User: The target is a MalT-like TPR region domain-containing protein from an unclassified Mesorhizobium, possibly just one domain, and the binder is an antibody Fv.

Target: MKGSSLFLLRRYSEAVGSYQKAGDQFFIHPFLAAAYAHLGETQKARAEVQEALIRKHDLTIRLISRLPFAHQVDLELFTSGFRKAGFPA

Starting Fv: VH: DVQLQESGPSLVKPSQTLSLTCSVTGDSVTSGYWSWIRKFPGNRLEYMGYVSSSGSTYYNPSLKSRISITRDTSKNQYYLDLNSVTTEDTATYYCANLRLNYWGQGTLVTVSA VL: DIVLTQSPATLSVTPGNSVSLSCRASQSKNGVFHWYQQKSHESPRLLIKAASTLMSGIPSRFSGSGSGTDFTLSINSVETEDFGMYFCQQFNLHQQTFGGGTKLEIK

Folding the sequences together gives this model.
Amino acid sequence: MKGSSLFLLRRYSEAVGSYQKAGDQFFIHPFLAAAYAHLGETQKARAEVQEALIRKHDLTIRLISRLPFAHQVDLELFTSGFRKAGFPA
Amino acid sequence: DVQLQESGPSLVKPSQTLSLTCSVTGDSVTSGYWSWIRKFPGNRLEYMGYVSSSGSTYYNPSLKSRISITRDTSKNQYYLDLNSVTTEDTATYYCANLRLNYWGQGTLVTVSA
Amino acid sequence: DIVLTQSPATLSVTPGNSVSLSCRASQSKNGVFHWYQQKSHESPRLLIKAASTLMSGIPSRFSGSGSGTDFTLSINSVETEDFGMYFCQQFNLHQQTFGGGTKLEIK
């Protein structure tokens, strides 16, 4: 996913733009939340967490990390973003 | 394209049950969260509670012993029942889906002897 | 319990001047903060979501800022259609609280 490449380069504003172009799919919200969290956009990050949890109420960082789009590379950068955004462990 | 419309009595006597209906068009009450909010004289807003897509409910603790929110999916409606009302329950009552930013027009209910 | 305290309770302004409305939360929990406008005889209208995101169709003279427990709604060059009540709201899925409101009125 193009947004995740930008995310891993720590280009979080561009990552947000790319994720938003991917449309309103369930799994995009955790990635938007992480990118906003790394930008310090706490309110926007929380809003994306709530959008994800409305669609899957038992979603956790552990479950997000097991999704097939999550490659080995830099899971820590994504998981730290999910944590900062406010997803449960 | 989504519309919410409150209906019910405009006058209720103390100790009775206030019962309101929200009619929803353009979306289904089996999807999302369907809320009641009220606005008191003096412009204070109070979130009352919701019924969800699964039929589960949340009620404001200040109302929990008196409030019930239910739905009828065949009519695409949801309901507020507020028991044992007093004059302090006089307010404009709104049905709403806050996540989607849909609000009814509101209905004034006066509780008076 | 989260309490949202809005100040001032009433704000008198001459059209063309700019104003700021304050909302303070008693706690910084996981809440998302919104701003609503309510004019006489109308339903509340969502202006700003998530502290700073301007809703579609809302004039650019409205803006929001803040984080933690302190949030501000700003109106540049107030117009006559802006008078009415303004409410902040904390939203966390099932838990929702409104502030006491600020009445914006003509001076």

Where do they meet?

Advisor: Along a helical stretch of the target from Gln43 to Arg55, which leads into a loop. Light CDR-L1 lies against target Gln43 and Arg46, CDR-L3 against Gln50 and Ile54, and heavy Arg99 reaches Glu51. Numbering is sequential along each chain. All structures and binding effects here are computed predictions, not measurements.

User: With that as the running best, what does light F33L/L93Y do?

Advisor: Predicted affinity is lower. Light Phe33 rests against target Gln43 and hydrogen-bonds to it through the backbone, while light Leu93 covers Ile54. The candidate has no reliable placement, so neither substitution can be singled out.

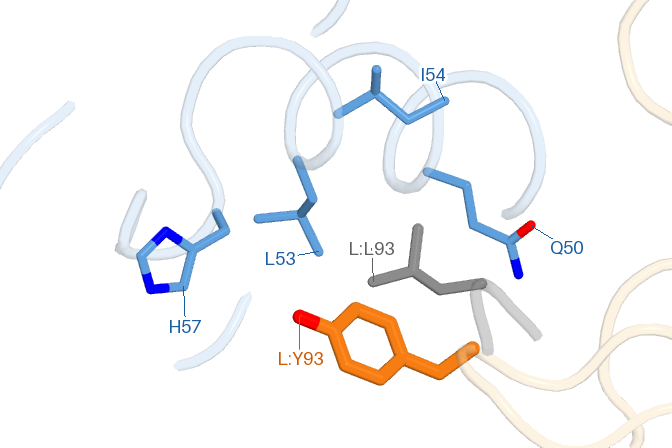
Light L93Y near target Gln50, Leu53, Ile54 and His57, with the old side chain gray, the new one orange and target residues blue. Throughout, dashed lines are the polar contacts of just the one model drawn; the discussion ignores those that don't recur across predictions.

User: And light G31E/V32I?

Advisor: This also lowers predicted affinity. Light Gly31 makes backbone hydrogen bonds to target Gln43 and Arg46, and light Val32 nestles against Arg46, Ala47 and Gln50. Larger side chains may crowd this close approach, though the new pose is too uncertain to tell.

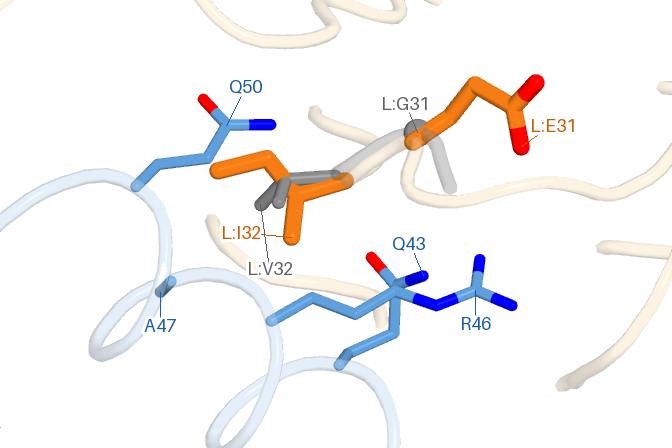
Light G31E/V32I with target Gln43, Arg46, Ala47 and Gln50.

User: What about light N30S/L93S?

Advisor: Predicted affinity is far lower, with no dependable pose. Light Asn30 only grazes target Arg46, so losing light Leu93's hydrophobic contact with Ile54 is the likelier cause, but that is an inference.

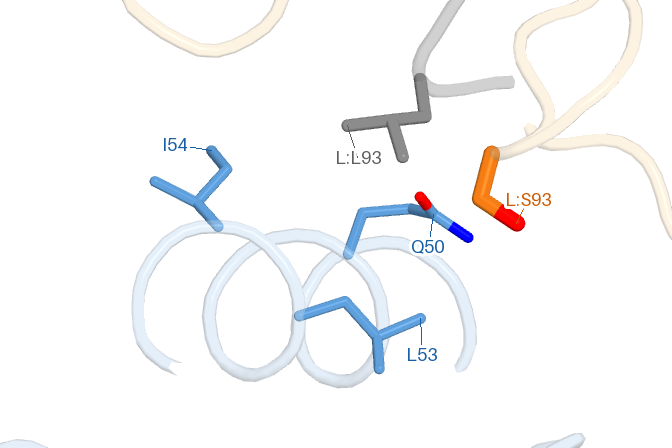
Light L93S beside target Gln50, Leu53 and Ile54.

User: Light F91I on its own?

Advisor: Predicted affinity is about unchanged, and the starting design remains the running best. Isoleucine keeps the backbone hydrogen bond to target Gln50 but loses the ring's packing there. Light Leu93 shifts from Ile54 to Gln50, perhaps compensating.

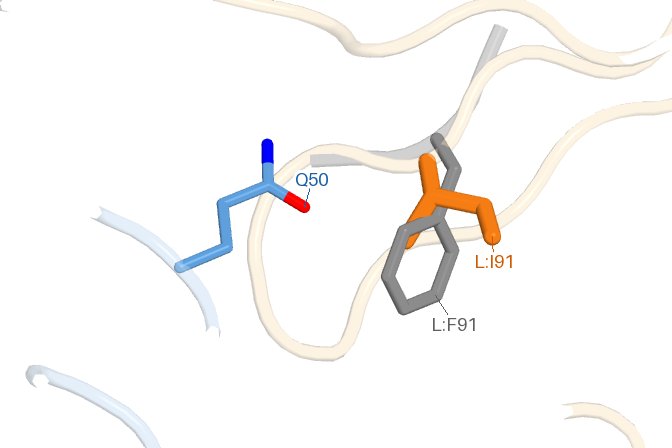
Light F91I next to target Gln50.

User: How does light G31Y/S52D/T53Y fare?

Advisor: Its predicted affinity is much lower. Light Ser52 and Thr53 merely brush target Lys44, whereas tyrosine puts a bulky ring where light Gly31 bonds to the helix. Crowding is plausible, but no trustworthy pose confirms it.

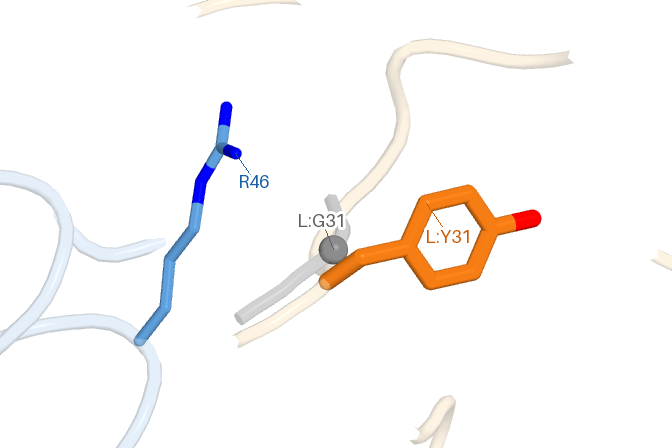
Light G31Y near target Arg46.

User: What happens with heavy R99S?

Advisor: Predicted affinity is higher, making this the running best. Heavy Arg99, in CDR-H3, forms a salt bridge with target Glu51 and touches Ile54, but sits near the equally positive Arg55. Serine makes no lasting contact, and light Asn92 now meets Gln50. In this setting, relief from repulsion may outweigh the lost bridge.

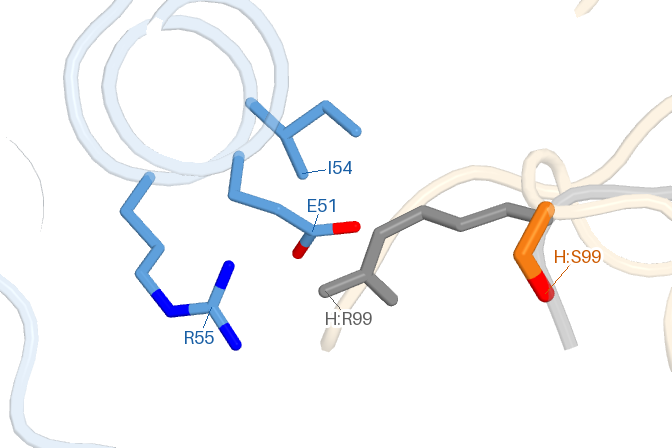
Heavy R99S with target Glu51, Ile54 and Arg55.

User: And light F91I/L93T?

Advisor: Predicted affinity is far lower. In the running best, light Phe91 leans on target Gln50, and light Leu93 covers Leu53 and Ile54 with a backbone hydrogen bond to Gln50. Both replacements hardly reach the target, and light Asn92 loses Gln50, although light Asn30 gains a hydrogen bond to Arg46. Since F91I was neutral earlier, suspicion falls on the smaller, polar threonine or the combination.

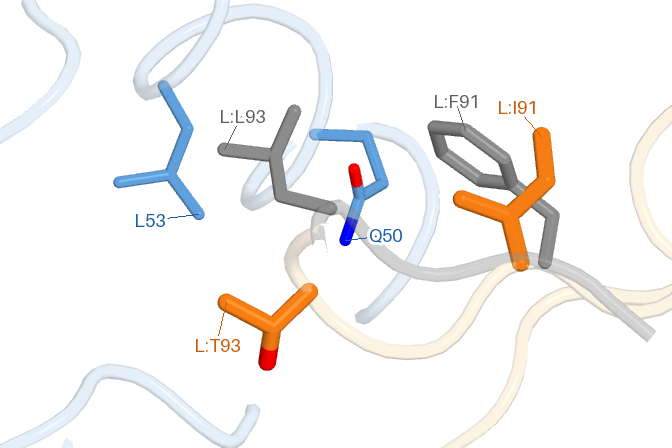
Light F91I/L93T near target Gln50 and Leu53, with the old binder laid onto the new pose.

User: What about heavy S99R/N101D?

Advisor: The pair gives higher predicted affinity and becomes the running best. Arginine regains the Glu51 salt bridge, still near target Arg55, while heavy 101 has no stable target contact before or after. Only Asp101 now differs from the start, so it seems to help indirectly, perhaps by offsetting positive charge or shaping CDR-H3.

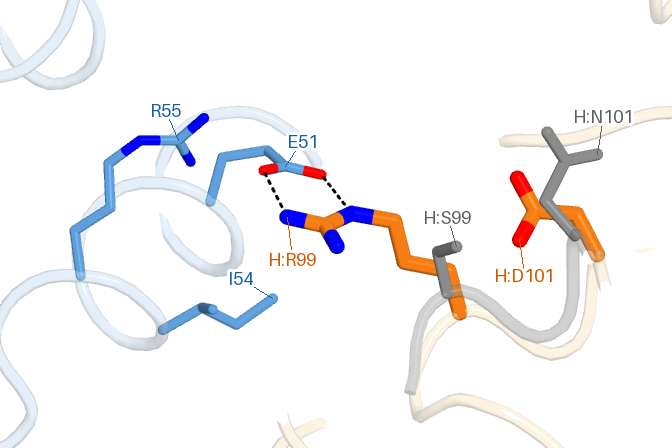
Heavy S99R/N101D with target Glu51, Ile54 and Arg55.

User: Light A50Q/L93V?

Advisor: Predicted affinity is lower. Glutamine keeps light Ala50's contact with target Gln43 and adds Ala47. Valine retains the Gln50 backbone bond and the Ile54 contact but falls short of Leu53, suggesting that leucine's length matters.

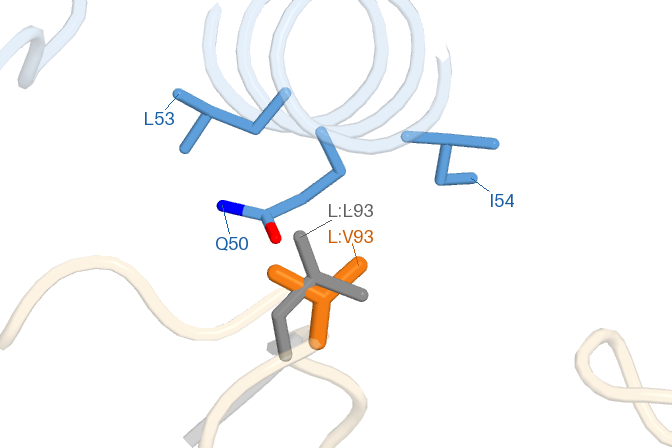
Light L93V beside target Gln50, Leu53 and Ile54.

User: How about heavy R99E with light V32G?

Advisor: They leave predicted affinity far lower and the pose unresolved. Glutamate would put a negative charge where heavy Arg99 pairs with target Glu51, and glycine removes light Val32's packing against Arg46 and Ala47. Either could be responsible.

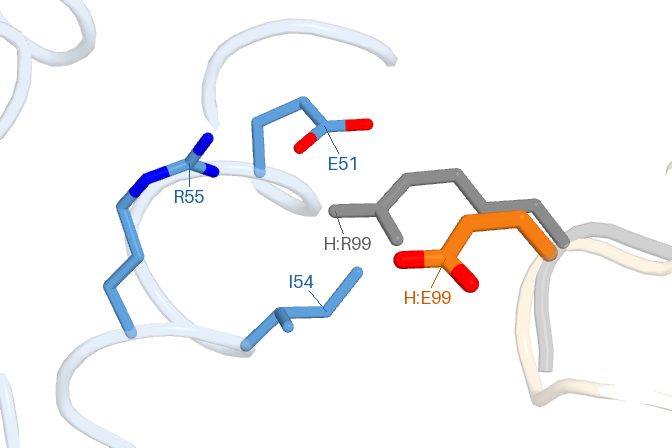
Heavy R99E near target Glu51, Ile54 and Arg55, with the candidate laid onto the earlier design's pose.

User: And heavy S53D with light K29L/F33L?

Advisor: Here predicted affinity is lower. Heavy 53 stays clear of the target. The leucines keep their backbone bonds, light 29 to target Arg46 and light 33 to Gln43, but the ring's packing against Gln43 disappears, as does light Gly31's bond to Arg46. CDR-L1 may be seated less well.

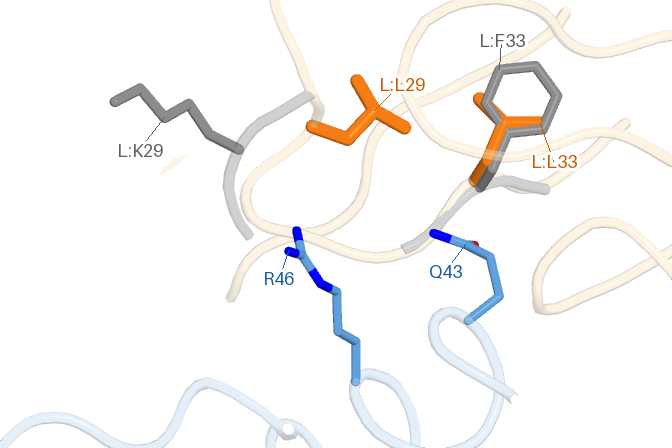
Light K29L/F33L with target Gln43 and Arg46.

User: What does light A50S/F91Y do?

Advisor: It has lower predicted affinity. Each substitution adds a hydroxyl, yet light 50 still meets target Gln43 and light 91 still meets Gln50. The contacts don't explain the drop.

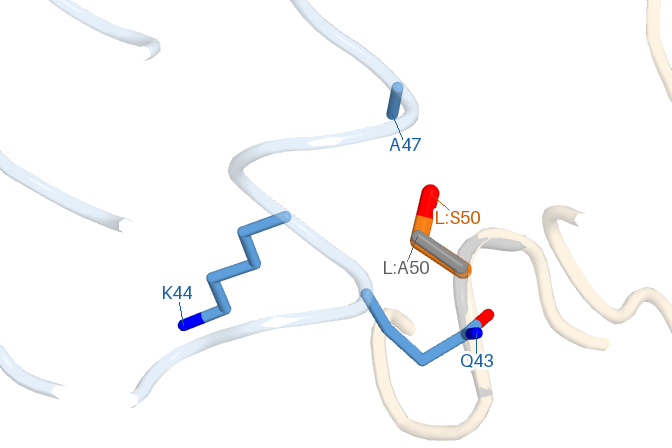
Light A50S near target Gln43, Lys44 and Ala47.

User: Light G31S/V32R/A50G?

Advisor: Predicted affinity is much lower, and no pose is convincing. All three sites lie against the target's Gln43 to Ala47 stretch. Arginine might crowd the helix or repel Arg46, but the effects cannot be separated.

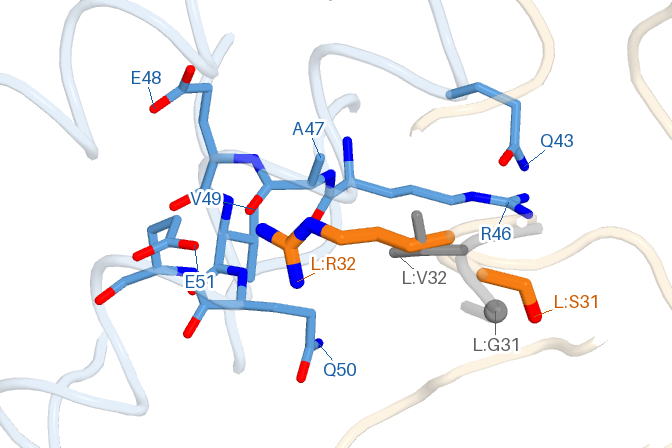
Light G31S/V32R near target Gln43, Arg46, Ala47 and Gln50, with the candidate laid onto the earlier design's pose.

User: What about heavy L98E?

Advisor: With it, predicted affinity is lower. Heavy Leu98 sits against target Ile54, whereas glutamate holds no contact, and heavy Tyr33 loses its hydrogen bond to the Ile54 backbone. A carboxylate probably suits this hydrophobic spot poorly, especially near Glu51.

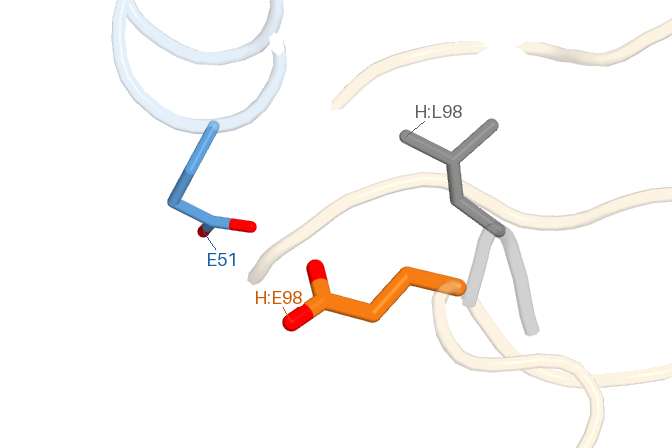
Heavy L98E near target Glu51, with the old binder laid onto the new pose.

User: And light K29I?

Advisor: Predicted affinity comes out lower. The backbone bond to target Arg46 survives, but light Gly31 loses its own bond there, and framework light Phe71 leaves Gln43. Leucine at 29 accompanied the same Gly31 loss, so a hydrophobic side chain here may shift the loop.

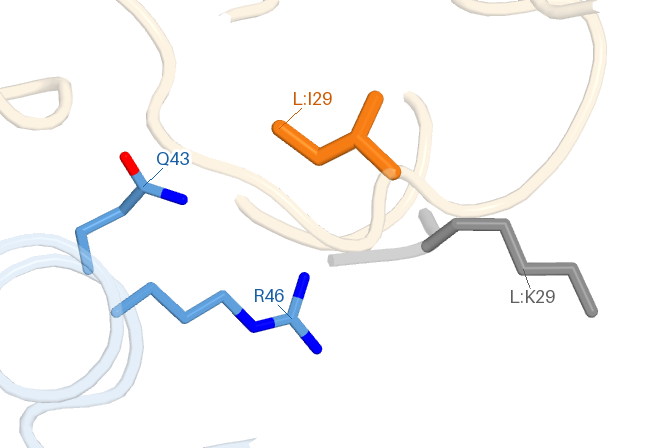
Light K29I with target Gln43 and Arg46.

User: How does heavy Y33N/S53Y with light N92E fare?

Advisor: Its predicted affinity is higher, so it becomes the running best. Heavy Tyr53 reaches where serine did not, lying against target Arg55 and His57 and hydrogen-bonding to the His57 backbone. Heavy Tyr50 and Ser52 also engage His57.

Heavy Asn33 keeps the bond to the Ile54 backbone without tyrosine's packing, and heavy Arg99 replaces Leu98 against Ile54. Light Glu92 only skims Gln50, which asparagine pressed against. The wider CDR-H2 footprint plausibly explains the gain, though no substitution is isolated.

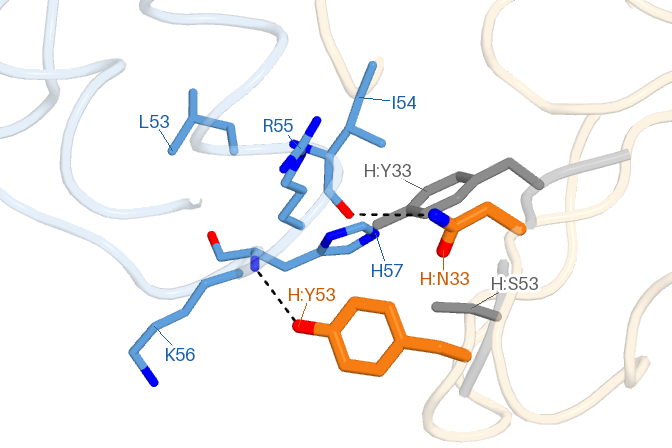
Heavy Y33N/S53Y with target Ile54, Arg55 and His57.

User: What about light K29R/G31K?

Advisor: Predicted affinity is far lower, with no credible placement. Both original residues bond to target Arg46 through the backbone, and Gly31 also to Gln43. Lysine at 31 adds bulk and positive charge beside that arginine, which may disrupt the fit.

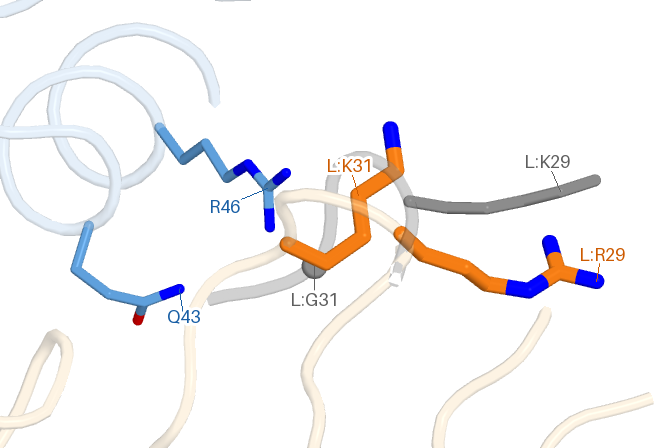
Light K29R/G31K near target Gln43 and Arg46, with the candidate laid onto the earlier design's pose.

User: Which design is best overall?

Advisor: The one carrying heavy Y33N/S53Y/N101D and light N92E. Its predicted affinity is far higher than at the start, and its modelled interface is moderately confident.

Final Fv: VH: DVQLQESGPSLVKPSQTLSLTCSVTGDSVTSGNWSWIRKFPGNRLEYMGYVSYSGSTYYNPSLKSRISITRDTSKNQYYLDLNSVTTEDTATYYCANLRLDYWGQGTLVTVSA VL: DIVLTQSPATLSVTPGNSVSLSCRASQSKNGVFHWYQQKSHESPRLLIKAASTLMSGIPSRFSGSGSGTDFTLSINSVETEDFGMYFCQQFELHQQTFGGGTKLEIK

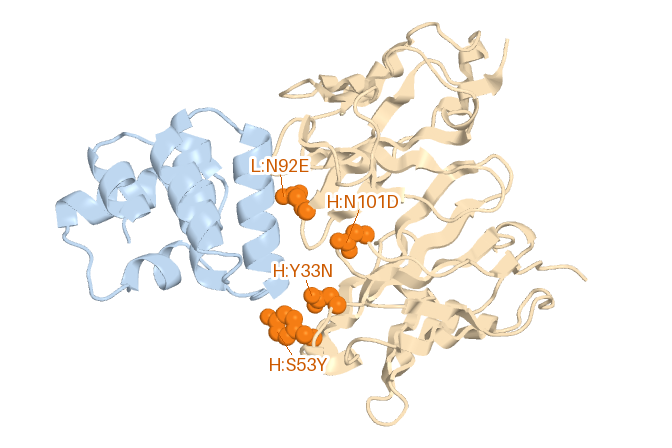
The final complex, with the target pale blue, the binder pale orange and side chains that differ from the start as orange spheres.

User: So what does this target want from a binder?

Advisor: At target Gln43 and Arg46, the predictions favor a close backbone fit from CDR-L1, with light Lys29, Gly31, Val32 and Phe33 retained and a small Ala50 alongside. Around target Gln50, Leu53 and Ile54, they favor hydrophobic side chains: light Leu93, and phenylalanine at light 91, where isoleucine alone is tolerated.

On the heavy chain, they favor Arg99 facing target Glu51 when Asp101 accompanies it, and a hydrogen bond from position 33 to the Ile54 backbone. They also favor aromatic Tyr53 reaching Arg55 and His57, as part of the combination with heavy Asn33 and light Glu92.

They disfavor hydrophobic residues at light 29 and glutamate at heavy 98. Every candidate replacing light Gly31 or Leu93 also has lower predicted affinity, as does the one with heavy Glu99, though those substitutions always come with others.